Scientist: The target is an acyltransferase from Cyanobacteriota, possibly just one domain of it: MQTAQDKKLRYQICCEKLPLAVYREVAAHLRQVEGVETGLIPQQSQHFDYTQSQVGGLWVEYSEQVNPGARQQVDRILAYYSDRFGPWEPS

The starting design is an 89-residue minibinder: GITFKDFEKAFNKLDDKDKKNFKKLFKKLFGDSAPLYFSIFIIGFSADSKYAYLFYSFVRKFIEKNPDLKKEFEDLLWLFQKIEEKLNQ

Co-folded model of the target and the binder:
Amino acid sequence: MQTAQDKKLRYQICCEKLPLAVYREVAAHLRQVEGVETGLIPQQSQHFDYTQSQVGGLWVEYSEQVNPGARQQVDRILAYYSDRFGPWEPS
Amino acid sequence: GITFKDFEKAFNKLDDKDKKNFKKLFKKLFGDSAPLYFSIFIIGFSADSKYAYLFYSFVRKFIEKNPDLKKEFEDLLWLFQKIEEKLNQ
Repeated sequence: MQTAQDKKLRYQICCEKLPLAVYREVAAHLRQVEGVETGLIPQQSQHFDYTQSQVGGLWVEYSEQVNPGARQQVDRILAYYSDRFGPWEPS
Repeated sequence: GITFKDFEKAFNKLDDKDKKNFKKLFKKLFGDSAPLYFSIFIIGFSADSKYAYLFYSFVRKFIEKNPDLKKEFEDLLWLFQKIEEKLNQ
């Protein structure tokens, strides 16, 4: 029987027209939260060169055990940026 | 992070157009201070999460104070992203 710990929570989000500098700021900010990894999703090759958004989004991954404080902290960080730059959408 | 040596190797993998654009953008943005800001950007772009956050927060605020240069800054950061991709090849 597998333990309850063997599946990580991972999701992908984007913010329309968010500048590259802000995406990298968000990623660096999120990485400060214990148990959180994140990275940028490149704009896919078919429209990478032609879209207003320079990055396709970012992915967020929590460590093997869900940490309630980490999720809350990540949500607080993401809300800070959405209040300034617009909503995060699933991607 | 990355070293200045690793960054230089990756920069040299850019095509000639991108290399020219990189130098042109740095000169346009920073003038005679370009060598100083080049060092700051390499360190900040490749720093670990704590120092990277401070660096990108600073870049964001700098752009807010200099909105006429927003496109140039964004173009420069995209060239840094291309360089980062070359590091991973």

Where do they meet?

Colleague: The structures and binding effects here are all computed predictions, not measurements. The site combines a helical face of the target, including L20, A21, R24, E25, A28 and H29, with loop residues such as Q54 and V55. The binder's helix 4 lays Y53, Y56 and R60 against that face, and helix 5 adds L77, W78, Q81 and E84. Salt bridges join binder R60 to target E25 and binder E84 to target R24. Each round is compared with the reference, the best design so far.

Scientist: Is D75K likely to strengthen binding?

Colleague: Yes, likely by a lot. D75, on binder helix 5, has no steady target contact, whereas the lysine rests against target F48. Its longer hydrocarbon stem plausibly suits the aromatic ring, though contacts also shift elsewhere: binder S57 reaches target E25, and binder W78 leaves target L20 and V55. This becomes the reference.

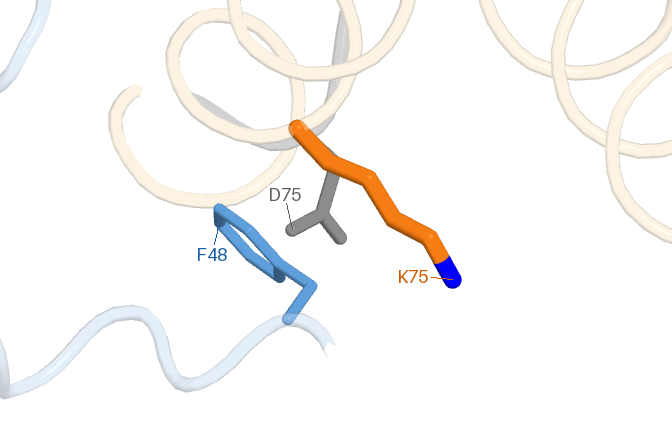
D75K beside target F48, with the old side chain gray, the new one orange and the target's residues blue. Throughout, dashed lines are the polar contacts of just the one model drawn; the description keeps to bonds found in a majority of the models.

Scientist: Say what Y53L does to the interaction with the target.

Colleague: It is predicted to loosen it. The helix 4 tyrosine spans target E25, A28, H29 and Q32, while leucine keeps only A28 and H29. A broad ring seems to cover this stretch of helix better, so Y53 stays.

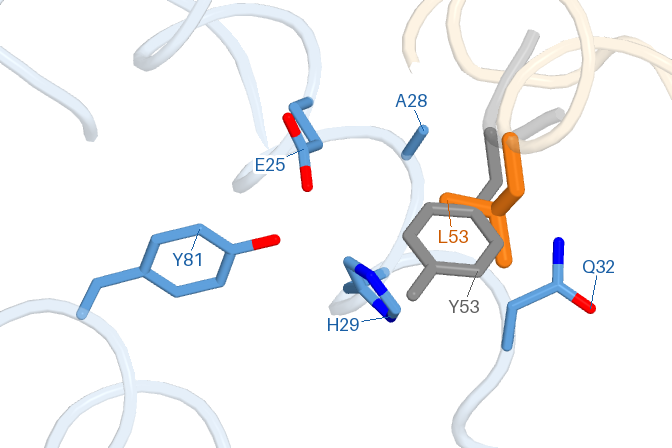
Y53L with target E25, A28, H29, Q32 and Y81.

Scientist: Suppose A47V and K70W go in together. Gain, loss, or no real change in binding?

Colleague: A predicted loss. In a binder loop, A47 makes a backbone hydrogen bond to target R31, which valine only grazes. On helix 5, position 70 trades target Y50 for P19 and V22. Either replacement could be responsible, and neither is kept.

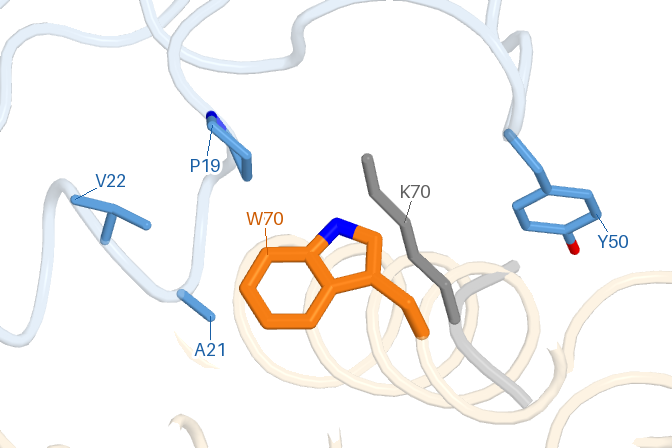
K70W with target P19, A21, V22 and Y50.

Scientist: Is the variant with F45R and R60E a stronger binder?

Colleague: No, it is predicted to be far weaker. In the reference, the backbone of F45 on helix 3 hydrogen-bonds to target R24, and R60 on helix 4 pairs with target E25 while touching V22 and F85. The variant cannot be placed reliably on the target. The charge reversal is a natural suspect, but this round cannot separate the replacements. Both are dropped.

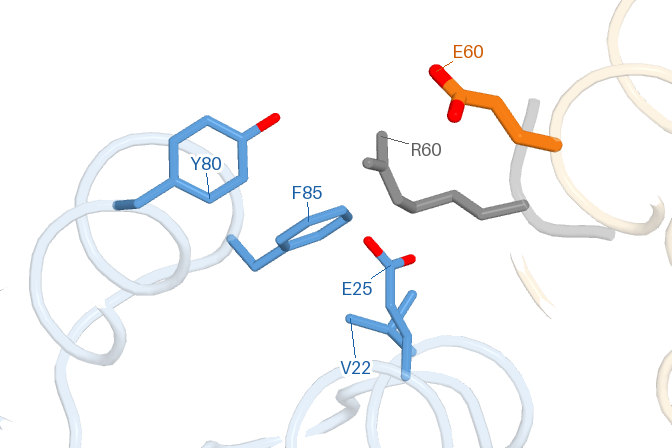
R60E with target V22, E25, Y80 and F85, the variant laid onto the earlier design's pose.

Scientist: Is E74F likely to strengthen binding?

Colleague: No, it probably weakens it. E74 on helix 5 touches target F48, and phenylalanine adds P19 and Y50, while binder R60 loses target F85. A ring looks well suited to such neighbours, so the local contacts don't explain the loss. E74 stays.

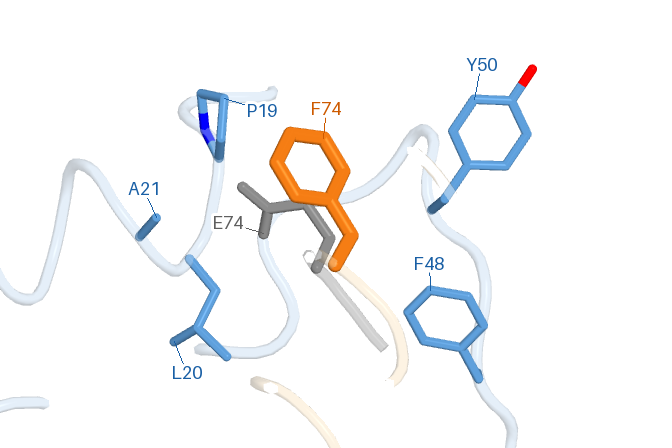
E74F with target P19, L20, A21, F48 and Y50.

Scientist: What does A52R do to the interaction?

Colleague: It loosens it greatly in the prediction. A52 on helix 4 only brushes target A28, and with arginine no dependable binding arrangement emerges. A long, positive side chain may be hard to fit near target R24 and R31. The alanine remains.

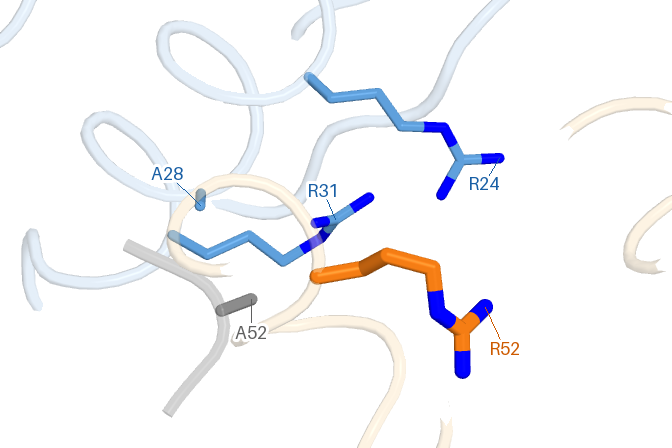
A52R with target R24, A28 and R31, the variant laid onto the earlier design's pose.

Scientist: Say we put in R60E alone. Gain, loss, or no real change?

Colleague: A large predicted loss. The arginine's salt bridge to target E25 and its packing against V22 and F85 give way to an uncertain placement of the whole binder. Glutamate would set one negative charge against another, which is the likely reason. So this replacement is damaging even without F45R, and R60 stays.

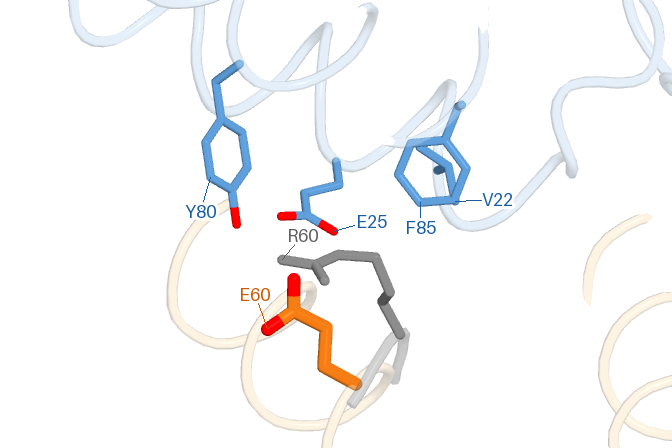
R60E alone, laid onto the earlier design's pose, with target V22, E25, Y80 and F85.

Scientist: Is the L77Y variant a stronger binder?

Colleague: No, it is expected to be weaker. L77 on helix 5 sits against target L20 and A21. Tyrosine keeps both and reaches R24, but binder F45 loses its backbone hydrogen bond to that arginine. The larger ring may disturb its surroundings, and the reference is unchanged.

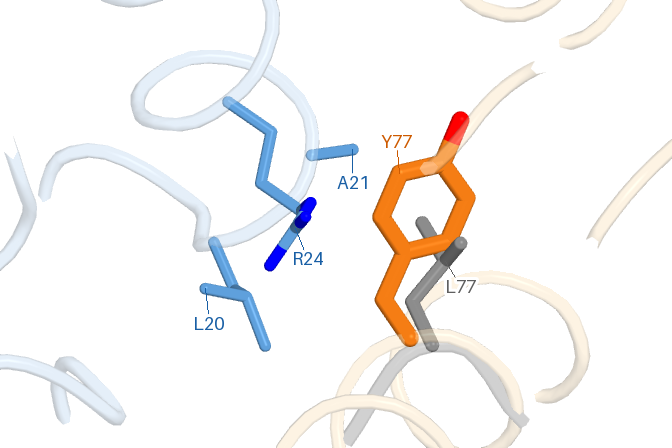
L77Y with target L20, A21 and R24.

Scientist: Is Y56V likely to strengthen binding?

Colleague: No, it probably weakens it severely. Y56 on helix 4 hydrogen-bonds to target R24 and lies against both R24 and E25. With valine, the binder has no trustworthy position on the target. A short, branched side chain presumably cannot fill the ring's space, and it is less at home in a helix. It is not kept.

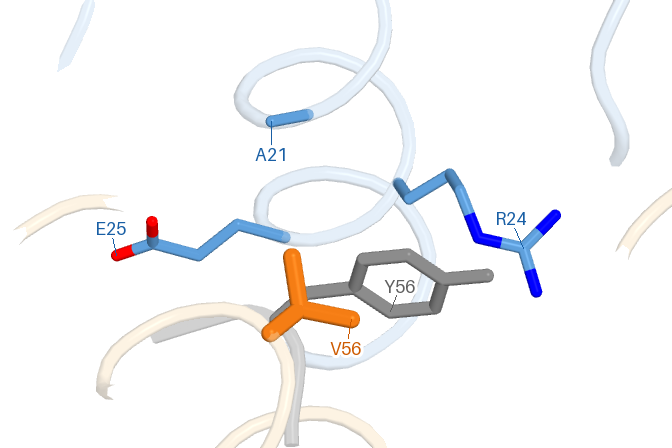
Y56V with target A21, R24 and E25.

Scientist: Say what Y56W and K71W together do to the interaction.

Colleague: They are predicted to tighten it. W56 gives up the hydrogen bond but still covers target R24 and E25, and extends to L20 and A21. On helix 5, W71 keeps the lysine's contact with target Y50 and adds F48. Binder V59 also meets target A21. Wider nonpolar coverage is a plausible cause, though neither tryptophan can be credited alone. Both enter the reference.

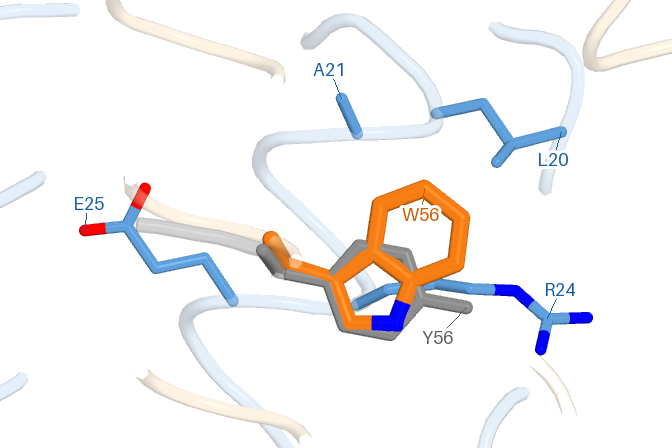
Y56W with target L20, A21, R24 and E25.

Scientist: Suppose we add L77W. Gain, loss, or no real change?

Colleague: A computed loss. L77 now touches only target L20, and tryptophan reaches A21 too. Meanwhile binder W56 loses L20 and binder V59 loses A21, suggesting that the big ring competes with them for the same surface. As with tyrosine, extra bulk doesn't help, and leucine stays.

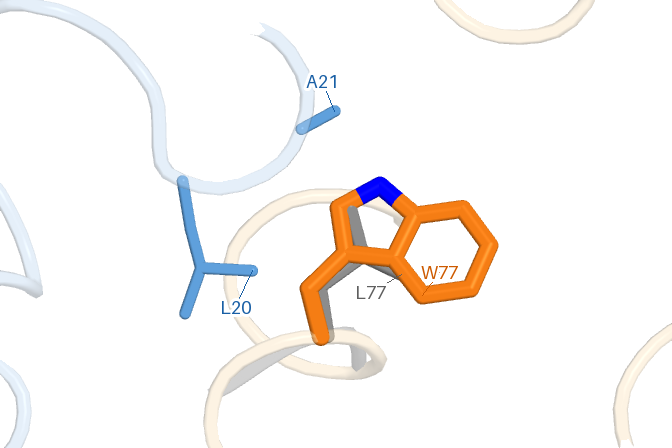
L77W with target L20 and A21.

Scientist: Is the K86I variant a stronger binder?

Colleague: No, it is predicted to bind about as well. Neither side chain holds a contact with the target from this spot near the end of helix 5, which probably explains the indifference. The reference keeps K86.

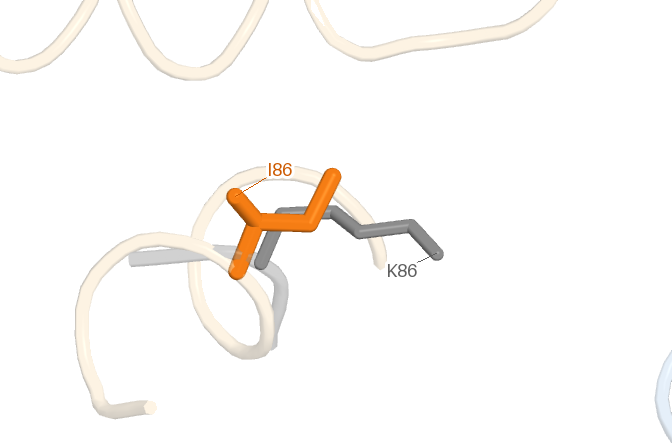
K86I, with no target residue close enough to be drawn.

Scientist: Is E84N likely to strengthen binding?

Colleague: No, it probably weakens it. E84 on helix 5 forms a salt bridge with target R24, and the shorter, neutral asparagine hardly reaches that residue. Losing the charge pair is the likely cost, although binder W71 also slips off target F48. E84 stays.

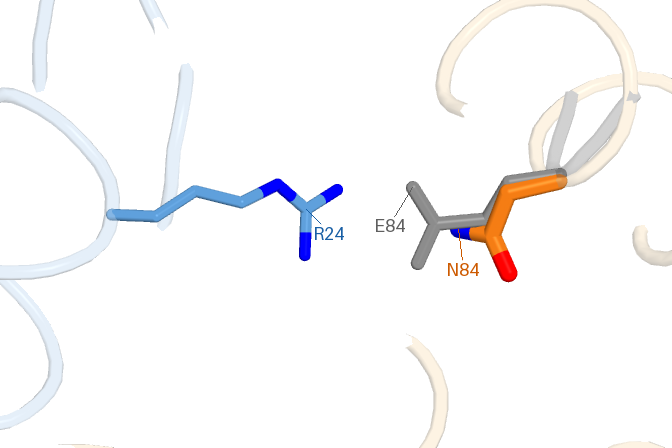
E84N with target R24.

Scientist: What do L77A and K82R do to the interaction?

Colleague: They loosen the modelled interaction. Both are on helix 5. Alanine still touches target L20, and R82 hydrogen-bonds to the backbone of target Q46, where lysine had no steady partner. However, binder W56 and V59 lose their respective contacts with target L20 and A21. Alanine may be too small to support that patch, but its effect isn't isolated. Neither is carried forward.

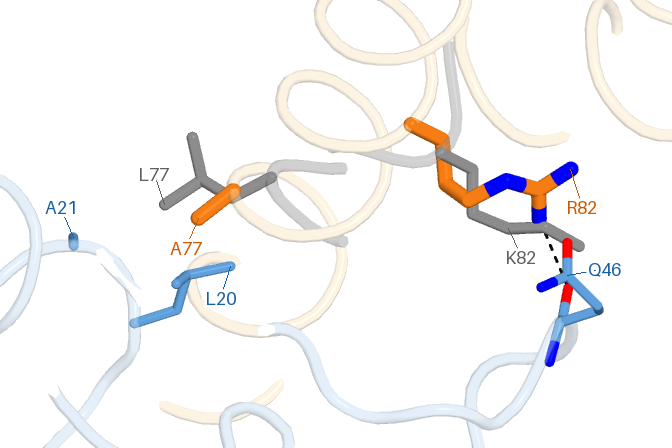
L77A and K82R with target L20, A21 and Q46.

Scientist: Say we engineered K70A into the binder. Gain, loss, or no real change?

Colleague: A predicted gain. The helix 5 lysine leans on target Y50, which alanine scarcely reaches. Nearby, binder E74 gains hydrogen bonds to target Q54 and the backbone of target L20, so trimming the lysine may let the glutamate settle in. The L20 bond also appears in several variants that fare worse, making Q54 the more distinctive gain. K70A joins the reference.

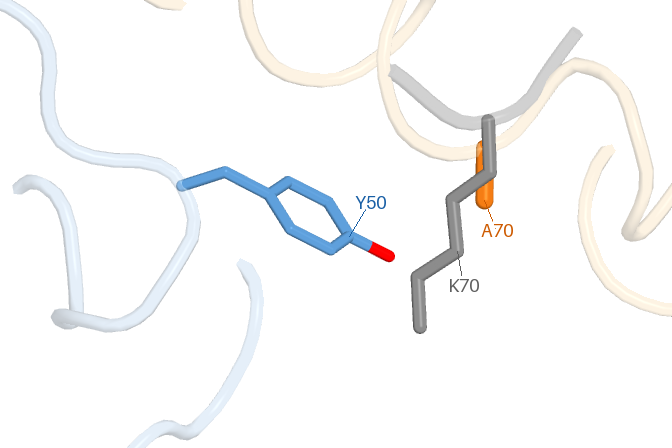
K70A with target Y50.

Scientist: Is the E64K variant a stronger binder?

Colleague: No, its expected binding is about the same. E64 on helix 4 merely skims target F85, and lysine makes no lasting contact. Charge reversal seems tolerable at this fringe position, where there is no salt bridge to the target to break. The reference stands.

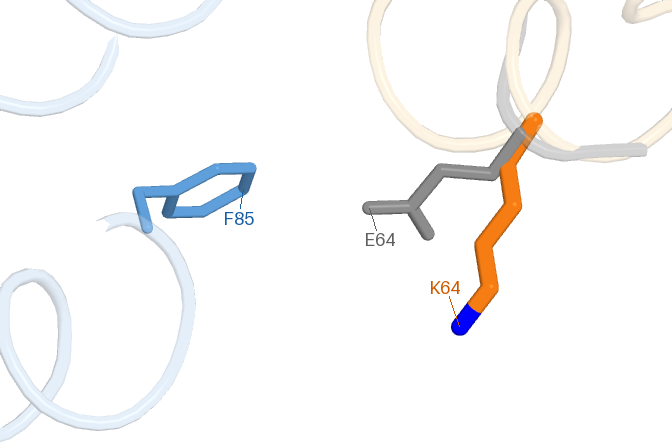
E64K with target F85.

Scientist: Is E74R likely to strengthen binding?

Colleague: No, it probably weakens it a great deal. Arginine keeps the glutamate's packing against target P19, F48 and Y50, but exchanges the hydrogen bonds to Q54 and the L20 backbone for one to the Y50 backbone. Binder R60 also ends up near the like-charged target R84. Since phenylalanine fares poorly here too, the site seems to prefer a side chain that accepts hydrogen bonds. E74 is retained.

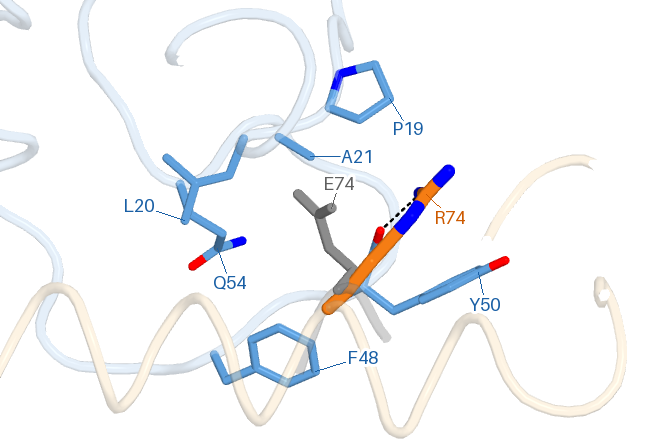
E74R with target P19, L20, A21, F48, Y50 and Q54.

Scientist: Say what A70S and K82L do to the interaction.

Colleague: They are computed to loosen it. Serine loses the alanine's faint touch on target Y50, and L82 only just reaches target Q46. The more telling change may be at binder E74, which loses its packing on target Y50 and its hydrogen bond to target Q54. The cause could be either replacement, and both are left out.

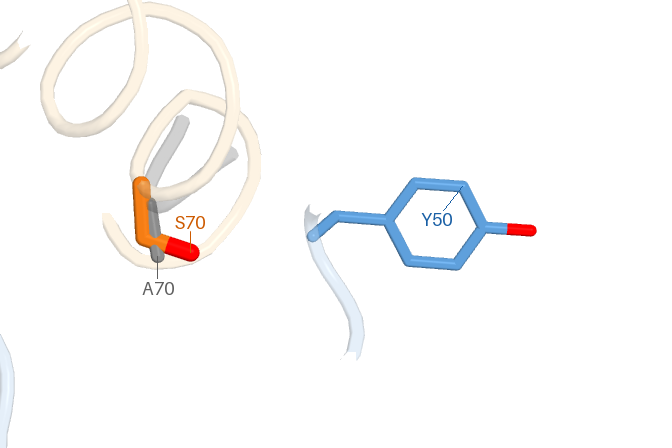
A70S with target Y50.

Scientist: And with E84D, is it gain, loss, or no real change?

Colleague: A predicted loss. Aspartate keeps the glutamate's salt bridge to target R24, so the contacts don't account for it. The shorter side chain may make that pairing less comfortable. E84 stays.

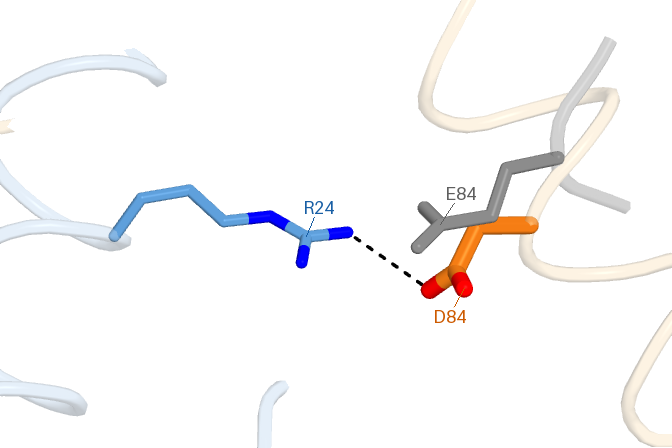
E84D with target R24.

Scientist: Which design comes out best overall?

Colleague: The one carrying D75K, Y56W, K71W and K70A, predicted to bind far better than the start, with a confidently modelled interface: GITFKDFEKAFNKLDDKDKKNFKKLFKKLFGDSAPLYFSIFIIGFSADSKYAYLFWSFVRKFIEKNPDLAWEFEKLLWLFQKIEEKLNQ

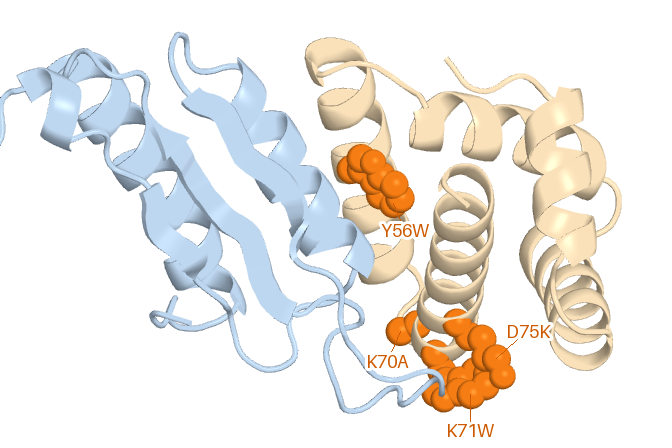
The whole final complex, with the target pale blue, the binder pale orange and the side chains that differ from the start as orange spheres.

Scientist: So what does this target want from a binder?

Colleague: On the target's helical face, the predictions favor broad rings at binder positions 53 and 56, together with two charge pairs: arginine at 60 for target E25, and glutamate at 84, in preference to aspartate or asparagine, for target R24. Against target L20 and A21, they favor a medium-sized leucine at 77.

At the target loop bearing F48, Y50 and Q54, they favor binder K75 and a hydrogen-bonding E74, with a small alanine at 70. Binder W71 and W78 also cover this loop, though W71 is supported only alongside W56, and W78 is never varied.

They argue against reversing the charge at binder 60 or 74, shrinking the rings at 53 or 56, putting arginine at 52, or placing aromatic bulk at 74 or 77. A side chain that touches more of the target can still lower predicted binding, so what its neighbours lose deserves as much attention as what it gains.